Designing a minibinder against the cellobiose-specific PTS component IIB

The target was the cellobiose-specific IIB component of a bacterial phosphotransferase system (PTS), from the Terrabacteria group.

Target sequence: MTKIVLVCSAGMSTSLLMNKMEEYAQTIHLDLDVVAYPIAEVNEKGQDADVVFLGPQVRFNLNKVQQAFPDKPVEAINIQDYGMMNGKNVVKHALELLEKNRG

The binder was a helical protein of 92 residues.

Starting sequence: SLYEEVAELAKKYVEKLYEAAGTYTGPKNEDEREMLIMAQYLQAVYYAAKNGNKIILEEFLKDLEDIAKKASSKDVLEAYEKVKEALEKVLQ

Modelled complex:
């Protein structure tokens, strides 16, 4: 199972992007668990994540979250992918990050 | 086109918000943080509009409204009102 945590502010929705990510994962037979949490929960909920992505509203917390998880990939979501709801590209990028981090 | 009008307004207010904030990445207070967050979402709106993605634009309008409800910055509120006006024409 691949676990992706999306970090967003309270009340902001990334559900459409997550649906697109799950759709793509099904087409490639990837066992994907993608869940969104507010920034206040990231230290607890990010512990078992393979990749942490930050939504646009919290992208300025990137350094702080990277410091909390120095041994796993933490990135801001690419704004073009977010604007296009390109869940395929987000998942592909997550898998690329995991392959690099496997060293 | 109406989508192009949305894209041009989104681009315009991204630039105005960065100018008003005086930074692209390091907000020093809540007003600057609100401006940069709105600018990020308007960049997303720009891409959705350039691709004519009506359903995606509808979702972003909800996000812009949520940002504006929490905002006290006049620059953020102005950007919201102007882009909302253009978005409503597309979403009718």
């Amino acid at each position: 199972m691949t676990k992706i945590v999306l970090v967003c502010s309270a009340g902001m929705s990334t559900s459409l992007l997550m649906n697109k990510m799950e759709e793509y994962a099904q087409t490639i037979h990837l066992d994907l668990d993608v869940v969104a949490y507010p920034i206040a929960e990231v230290n607890e909920k990010g512990q078992d994540a393979d990749v942490v992505f930050l939504g646009p509203q919290v992208r300025f917390n990137l350094n702080k979250v990277q410091q909390a998880f120095p041994d796993k990939p933490v990135e801001a979501i690419n704004i073009q992918d977010y604007g296009m709801m390109n869940g395929k590209n987000v998942v592909k990028h997550a898998l690329e990050l995991l392959e690099k981090n496997r060293g | 086109s109406l989508y192009e009008e949305v894209a041009e307004l989104a681009k315009k207010y991204v630039e105005k918000l960065y100018e008003a904030a005086g930074t692209y990445t390091g907000p020093k207070n809540e007003d600057e943080r609100e401006m940069l967050i709105m600018a990020q979402y308007l960049q997303a709106v720009y891409y959705a509009a350039k691709n004519g993605n009506k359903i995606i634009l509808e979702e972003f309008l909800k996000d812009l409204e949520d940002i504006a409800k929490k905002a006290s910055s006049k620059d953020v509120l102005e950007a919201y009102e102007k882009v909302k006006e253009a978005l409503e024409k597309v979403l009718q």

The site spanned three stretches of the target: G11, M12, S13 and L16; P56, Q57, R59 and F60; and I79, Q80 and Y82 through M85. The binder faced it mainly with helices 2 and 3. All structures and binding outcomes described here were computed rather than measured.

Each mutant was built on the working design, meaning the best one so far, and compared with it. Below, target residues are always labeled as such, and all others belong to the binder.

1. Swapping A to S at position 44 gave a weaker predicted binder. In helix 2, A44 had rested against target I79, and the mutant could not be placed reliably. A hydroxyl probably suited this nonpolar spot poorly.

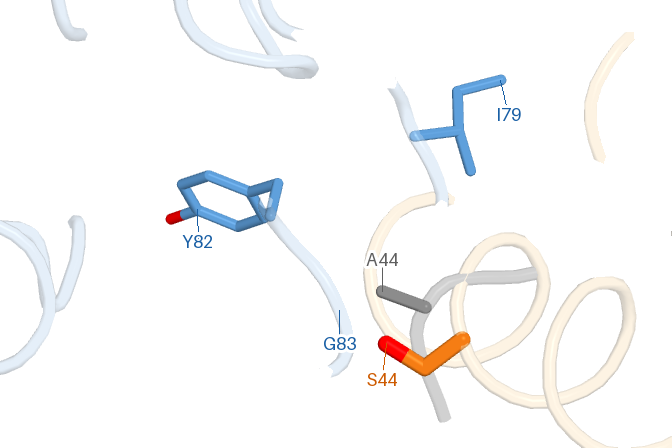
A to S at position 44, with the old side chain in gray, the new one in orange, and target I79, Y82 and G83 in blue. Throughout, dashed lines are the polar contacts of just the one model drawn; only those that persist from model to model count as bonds in the text.

2. With Q to I at position 40, Y to L at position 41 and D to T at position 63, predicted binding worsened. Q40 had met target R59, Y41 had covered target M12, P56 and Q57, and D63 had touched target M12. No dependable pose emerged to show which loss mattered.

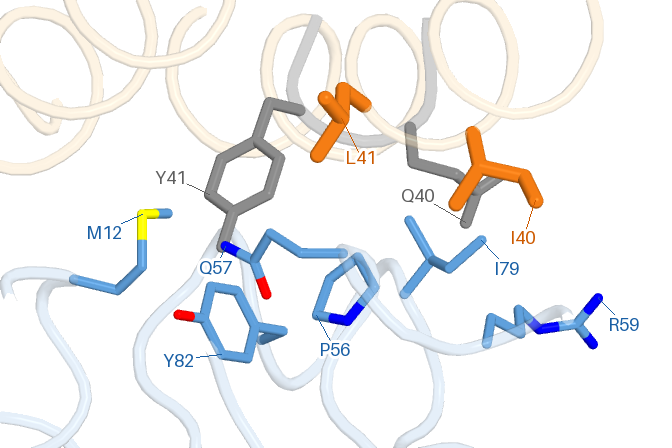
Y to L at position 41 and Q to I at position 40, near target M12, P56, Q57 and R59.

3. The changes were Q to M at position 40, Y to S at position 41 and N to S at position 51, and the modeled hold on the target was looser. N51 had only grazed target M84, so removing the broad Y41 ring seemed a likelier cause, although the mutant's placement was uncertain.

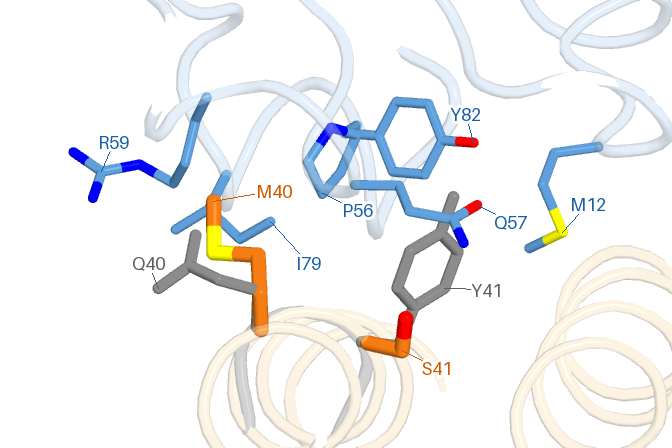
Q to M at position 40 and Y to S at position 41, overlaid on the earlier pose near target M12, P56, Q57 and R59.

4. Against the working design, the mutant with E to K at position 5, I to A at position 56 and F to S at position 60 ranked lower for predicted binding. E5 had no lasting target contact, whereas helix 3 had laid I56 against target M84 and M85, and F60 against target Y82, G83 and M85. Shrinking both probably removed hydrophobic packing, and no clear pose remained.

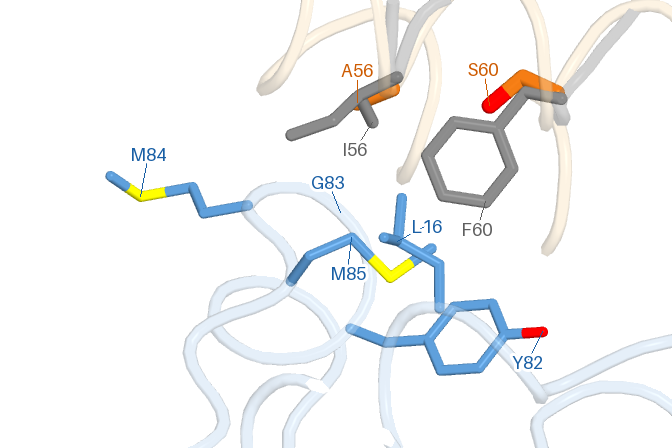
I to A at position 56 and F to S at position 60, overlaid on the earlier pose near target Y82, G83, M84 and M85.

5. When F to D at position 60 was modeled, the complex was greatly destabilized. The ring had lain across target Y82, G83 and M85, and the mutant found no reliable fit. A short carboxylate would cover little of that surface and be costly to bury.

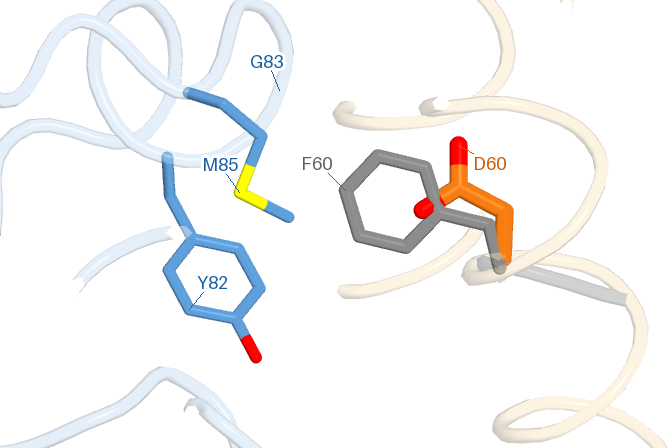
F to D at position 60, overlaid on the earlier pose near target Y82, G83 and M85.

6. Swapping L to I at position 36, Q to G at position 40 and Y to H at position 41 gave a far stronger predicted binder. I36 stayed on target F60, while H41 traded tyrosine's wider contacts for packing and a hydrogen bond with target Q57. G40 left target R59 and just brushed target P56, Q57 and I79. Nearby, I37 moved from target Q57 to target F60, which R33 also reached, and Q43 met target I79. Smaller side chains may have let helix 2 settle better, but no mutation was tested alone. This became the working design.

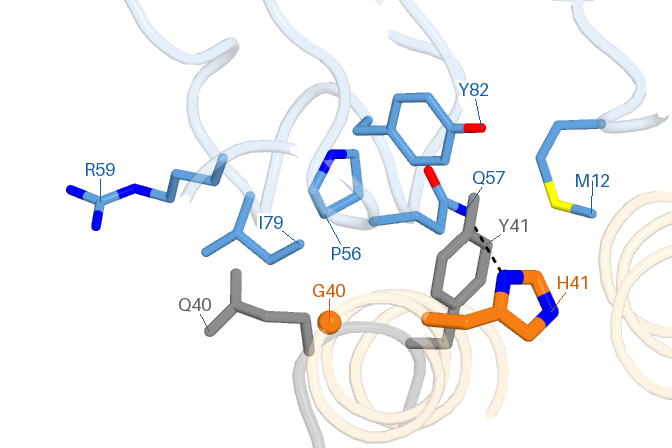
Y to H at position 41 and Q to G at position 40, near target M12, P56, Q57, R59 and I79.

7. With D to E at position 66, predicted binding improved. Both side chains only skimmed target G11 and M12 from helix 3, so the contacts did not explain the gain. E66 was carried forward.

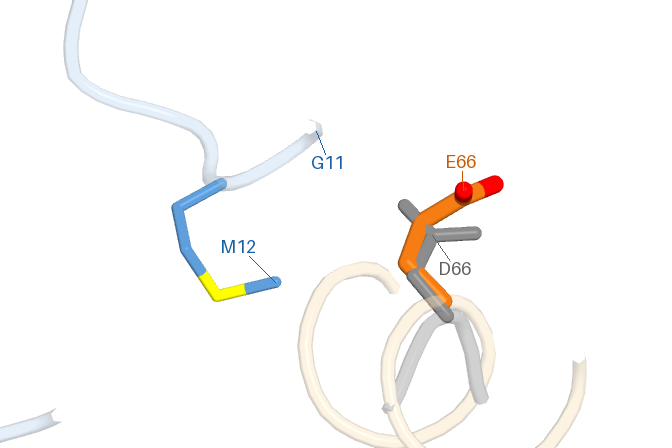
D to E at position 66, near target G11 and M12.

8. The change was I to E at position 67, and the computed hold was much looser. In helix 3, I67 had leaned on target M12, whereas glutamate scarcely reached target S9. D63 also lost target M12 and S13, and K70 lost its hydrogen bond to the target A10 backbone. A charge beside the methionine probably unsettled this whole edge.

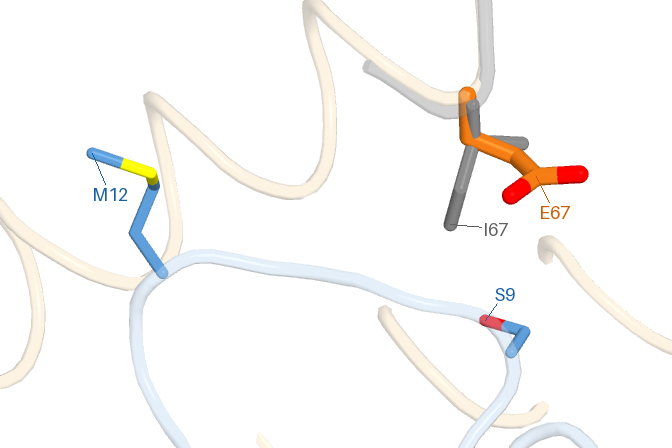
I to E at position 67, near target S9 and M12.

9. Compared with the working design, T to I at position 25, H to N at position 41 and E to D at position 66 together ranked far lower for predicted binding. Loop residue 25 drew back from target F60, and K70 lost its backbone bond. N41 still hydrogen-bonded to target Q57, so that bond alone was not enough. Undoing the previous gain at position 66 probably contributed.

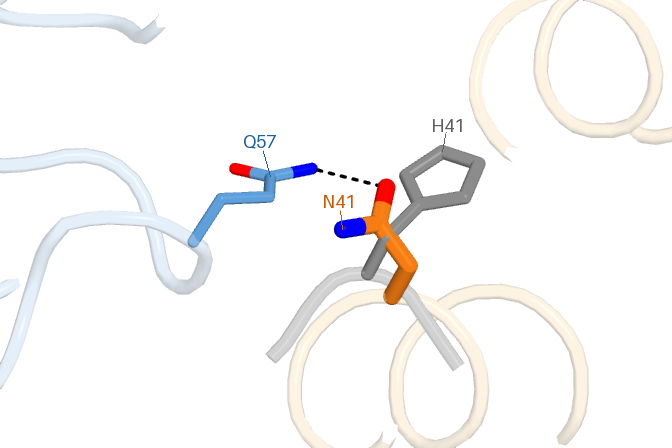
H to N at position 41, near target Q57.

10. When R to P at position 33, N to H at position 51 and E to M at position 66 were modeled, the complex was strongly destabilized. Positions 51 and 66 kept their contacts and E32 gained target V58, but T25, P27 and residue 33 left target F60, and D63 left target S13. Proline, which lacks a backbone NH, may have disturbed helix 2 and the adjoining loop.

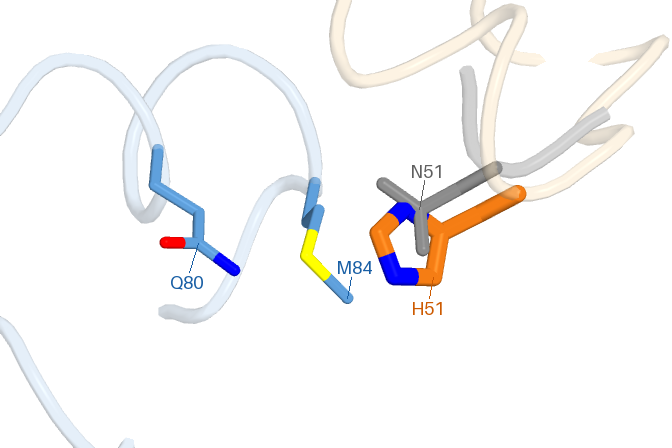
N to H at position 51, near target Q80 and M84.

11. Swapping A to S at position 44, A to M at position 48 and E to Q at position 66 left a much weaker predicted binder. A44 had sat against target Y82, and A48 had lightly touched target G83. The mutant had no trustworthy pose, perhaps because this close approach tolerated little added polarity or bulk.

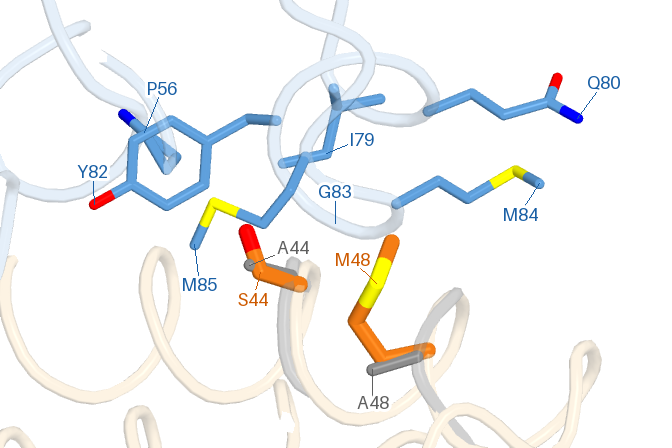
A to S at position 44 and A to M at position 48, overlaid on the earlier pose near target I79, Y82, G83 and M84.

12. With R to L at position 33, A to L at position 44 and I to V at position 56, predicted binding worsened sharply. L33 packed against target F60, and L44 reached target P56 and G83 as well as target Y82. However, the binder shifted, V56 lost target M84, and the T25 and K70 contacts disappeared. The larger residue 44 may have acted as a wedge.

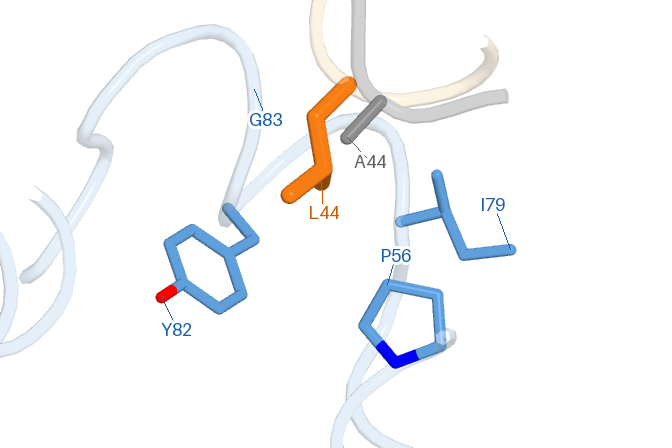
A to L at position 44, near target P56, I79, Y82 and G83.

13. The change was E to F at position 59, and the predicted hold was far looser. Glutamate had hardly met target S13, while the ring covered target M12, S13 and L16, and binder F60 gained target S13. Yet D63 lost target M12 and S13, and T25 lost target F60. In this background, the new packing apparently did not repay what it displaced.

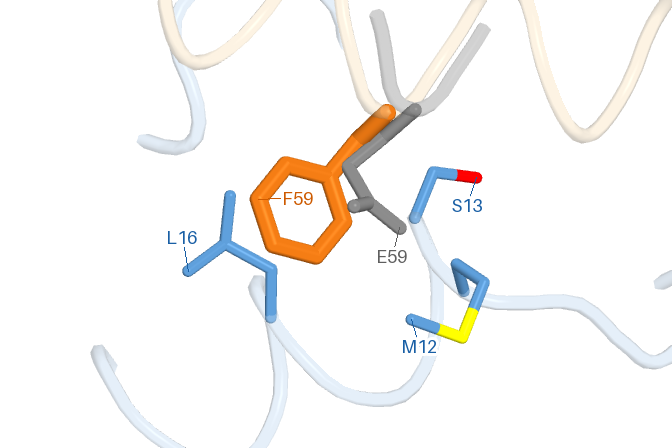
E to F at position 59, near target M12, S13 and L16.

14. Against the working design, the mutant with Q to R at position 43, A to K at position 44 and F to Y at position 60 ranked far lower for predicted binding. The original residues had together covered target I79, Y82, G83 and M85, and their replacements gave no convincing pose. Long, charged side chains and an extra hydroxyl probably clashed with this largely nonpolar patch.

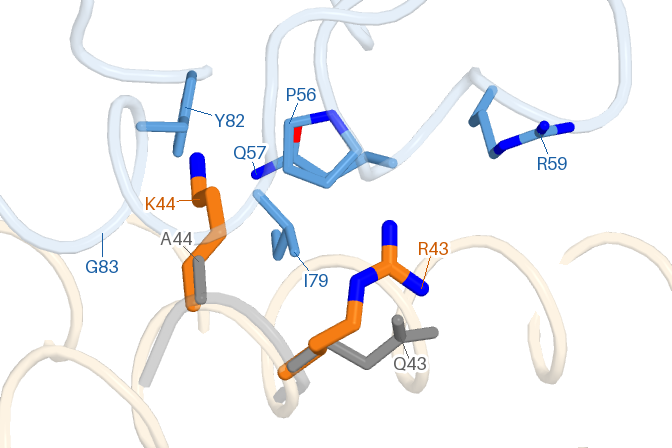
Q to R at position 43 and A to K at position 44, overlaid on the earlier pose near target R59, I79 and Y82.

15. When I to L at position 36, Y to V at position 47 and E to F at position 59 were modeled, the complex was stabilized. L36 remained on target F60. V47 kept target I79 and Q80 and added target G83 and M84, while I56 also gained target G83. F59 again covered target M12, S13 and L16, with the same losses as in mutant 13, but D63 now hydrogen-bonded to the target M12 backbone. Since F59 alone had been harmful, its companions evidently mattered, perhaps because valine allowed closer seating. All three mutations entered the working design.

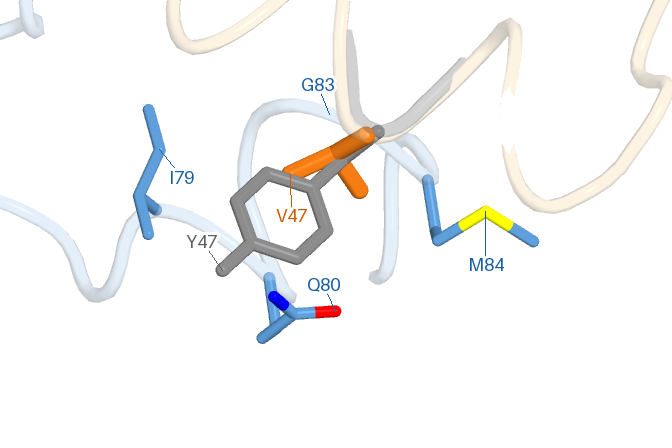
Y to V at position 47, near target I79, Q80, G83 and M84.

16. Swapping P to M at position 27, R to Y at position 33 and D to L at position 63 produced a far weaker predicted binder. P27 and R33 had contacted target F60, and D63 had hydrogen-bonded to target S13 and the backbone of target M12 and S13. A leucine side chain cannot make those bonds, a plausible cause, though the mutant's pose was unresolved.

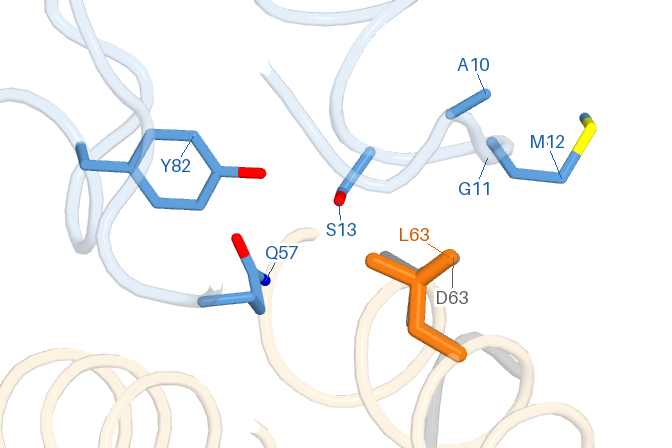
D to L at position 63, overlaid on the earlier pose near target G11, M12 and S13.

17. With F to R at position 60, predicted binding worsened greatly. Arginine hydrogen-bonded to the backbone of target Y82 and G83 but gave up packing against target S13, G83 and M85. Although N53 gained target M84, I56 lost target G83, and H41 and D63 each lost a hydrogen bond. The new polar bonds seemed a poor substitute for the ring's fit.

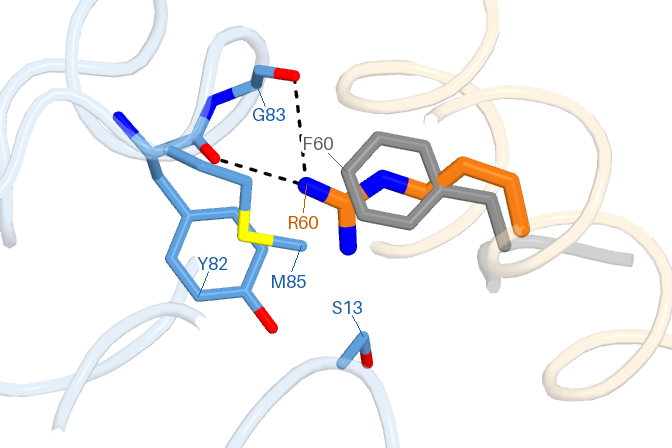
F to R at position 60, near target S13, Y82, G83 and M85.

18. The change was R to A at position 33, and the predicted hold was about the same. Contact with target F60 faded, while D63 gained packing against target M12. The arginine therefore appeared dispensable, but the working design kept it.

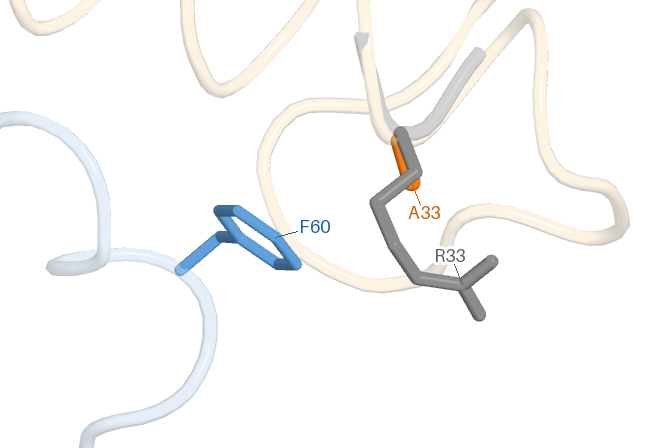
R to A at position 33, near target F60.

19. Compared with the working design, T to V at position 25, L to V at position 36 and H to L at position 41 together ranked far lower for predicted binding. Both valines preserved the earlier contacts with target F60, but L41 could not hydrogen-bond to target Q57 and only grazed it. I37 gained target Q57 and K62 gained target M12, while I56 lost target G83. Losing histidine was the likeliest cause, though it was not isolated.

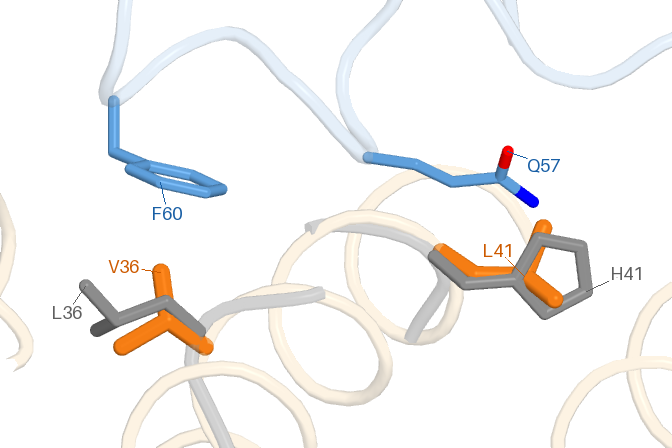
L to V at position 36 and H to L at position 41, near target Q57 and F60.

The best design overall was mutant 15, which ranked far above the start for predicted binding and had a confidently modeled interface. It differed from the start by Q to G at position 40, Y to H at position 41, Y to V at position 47, E to F at position 59 and D to E at position 66.

Final sequence: SLYEEVAELAKKYVEKLYEAAGTYTGPKNEDEREMLIMAGHLQAVYVAAKNGNKIILEFFLKDLEEIAKKASSKDVLEAYEKVKEALEKVLQ

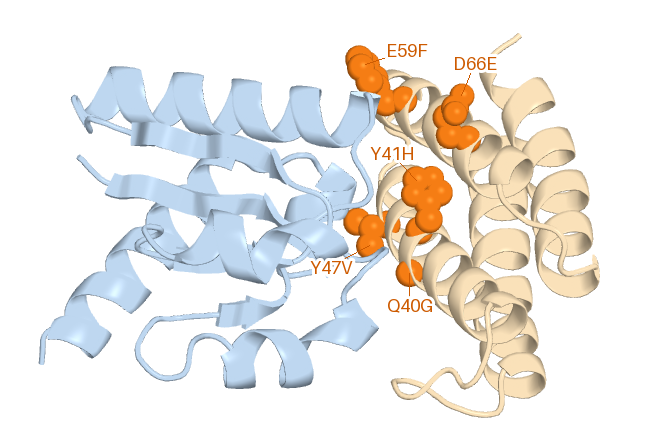
The whole final complex, with the target in pale blue, the binder in pale orange and side chains that differ from the start as orange spheres.

The predictions favored a nonpolar center against target I79 through M85, with phenylalanine at binder position 60, a small alanine at 44, and aliphatic side chains such as V47 and I56. On one flank, P27, L36 and I37 gathered around target F60, and position 33 tolerated alanine. On the other, the models preferred isoleucine to glutamate at 67, and glutamate to aspartate at 66. F59 covered target M12, S13 and L16, but was favored only in company with L36 and V47.

The favored polar contacts came from H41, beside a small G40, to target Q57, from Q43 to target R59, and from D63 to target M12 and S13, although none of these residues was tested alone. The predictions argued against charge at 60 or 67 and serine at 44. Less directly, they also argued against bulk at 44, proline at 33 and leucine at 41 or 63.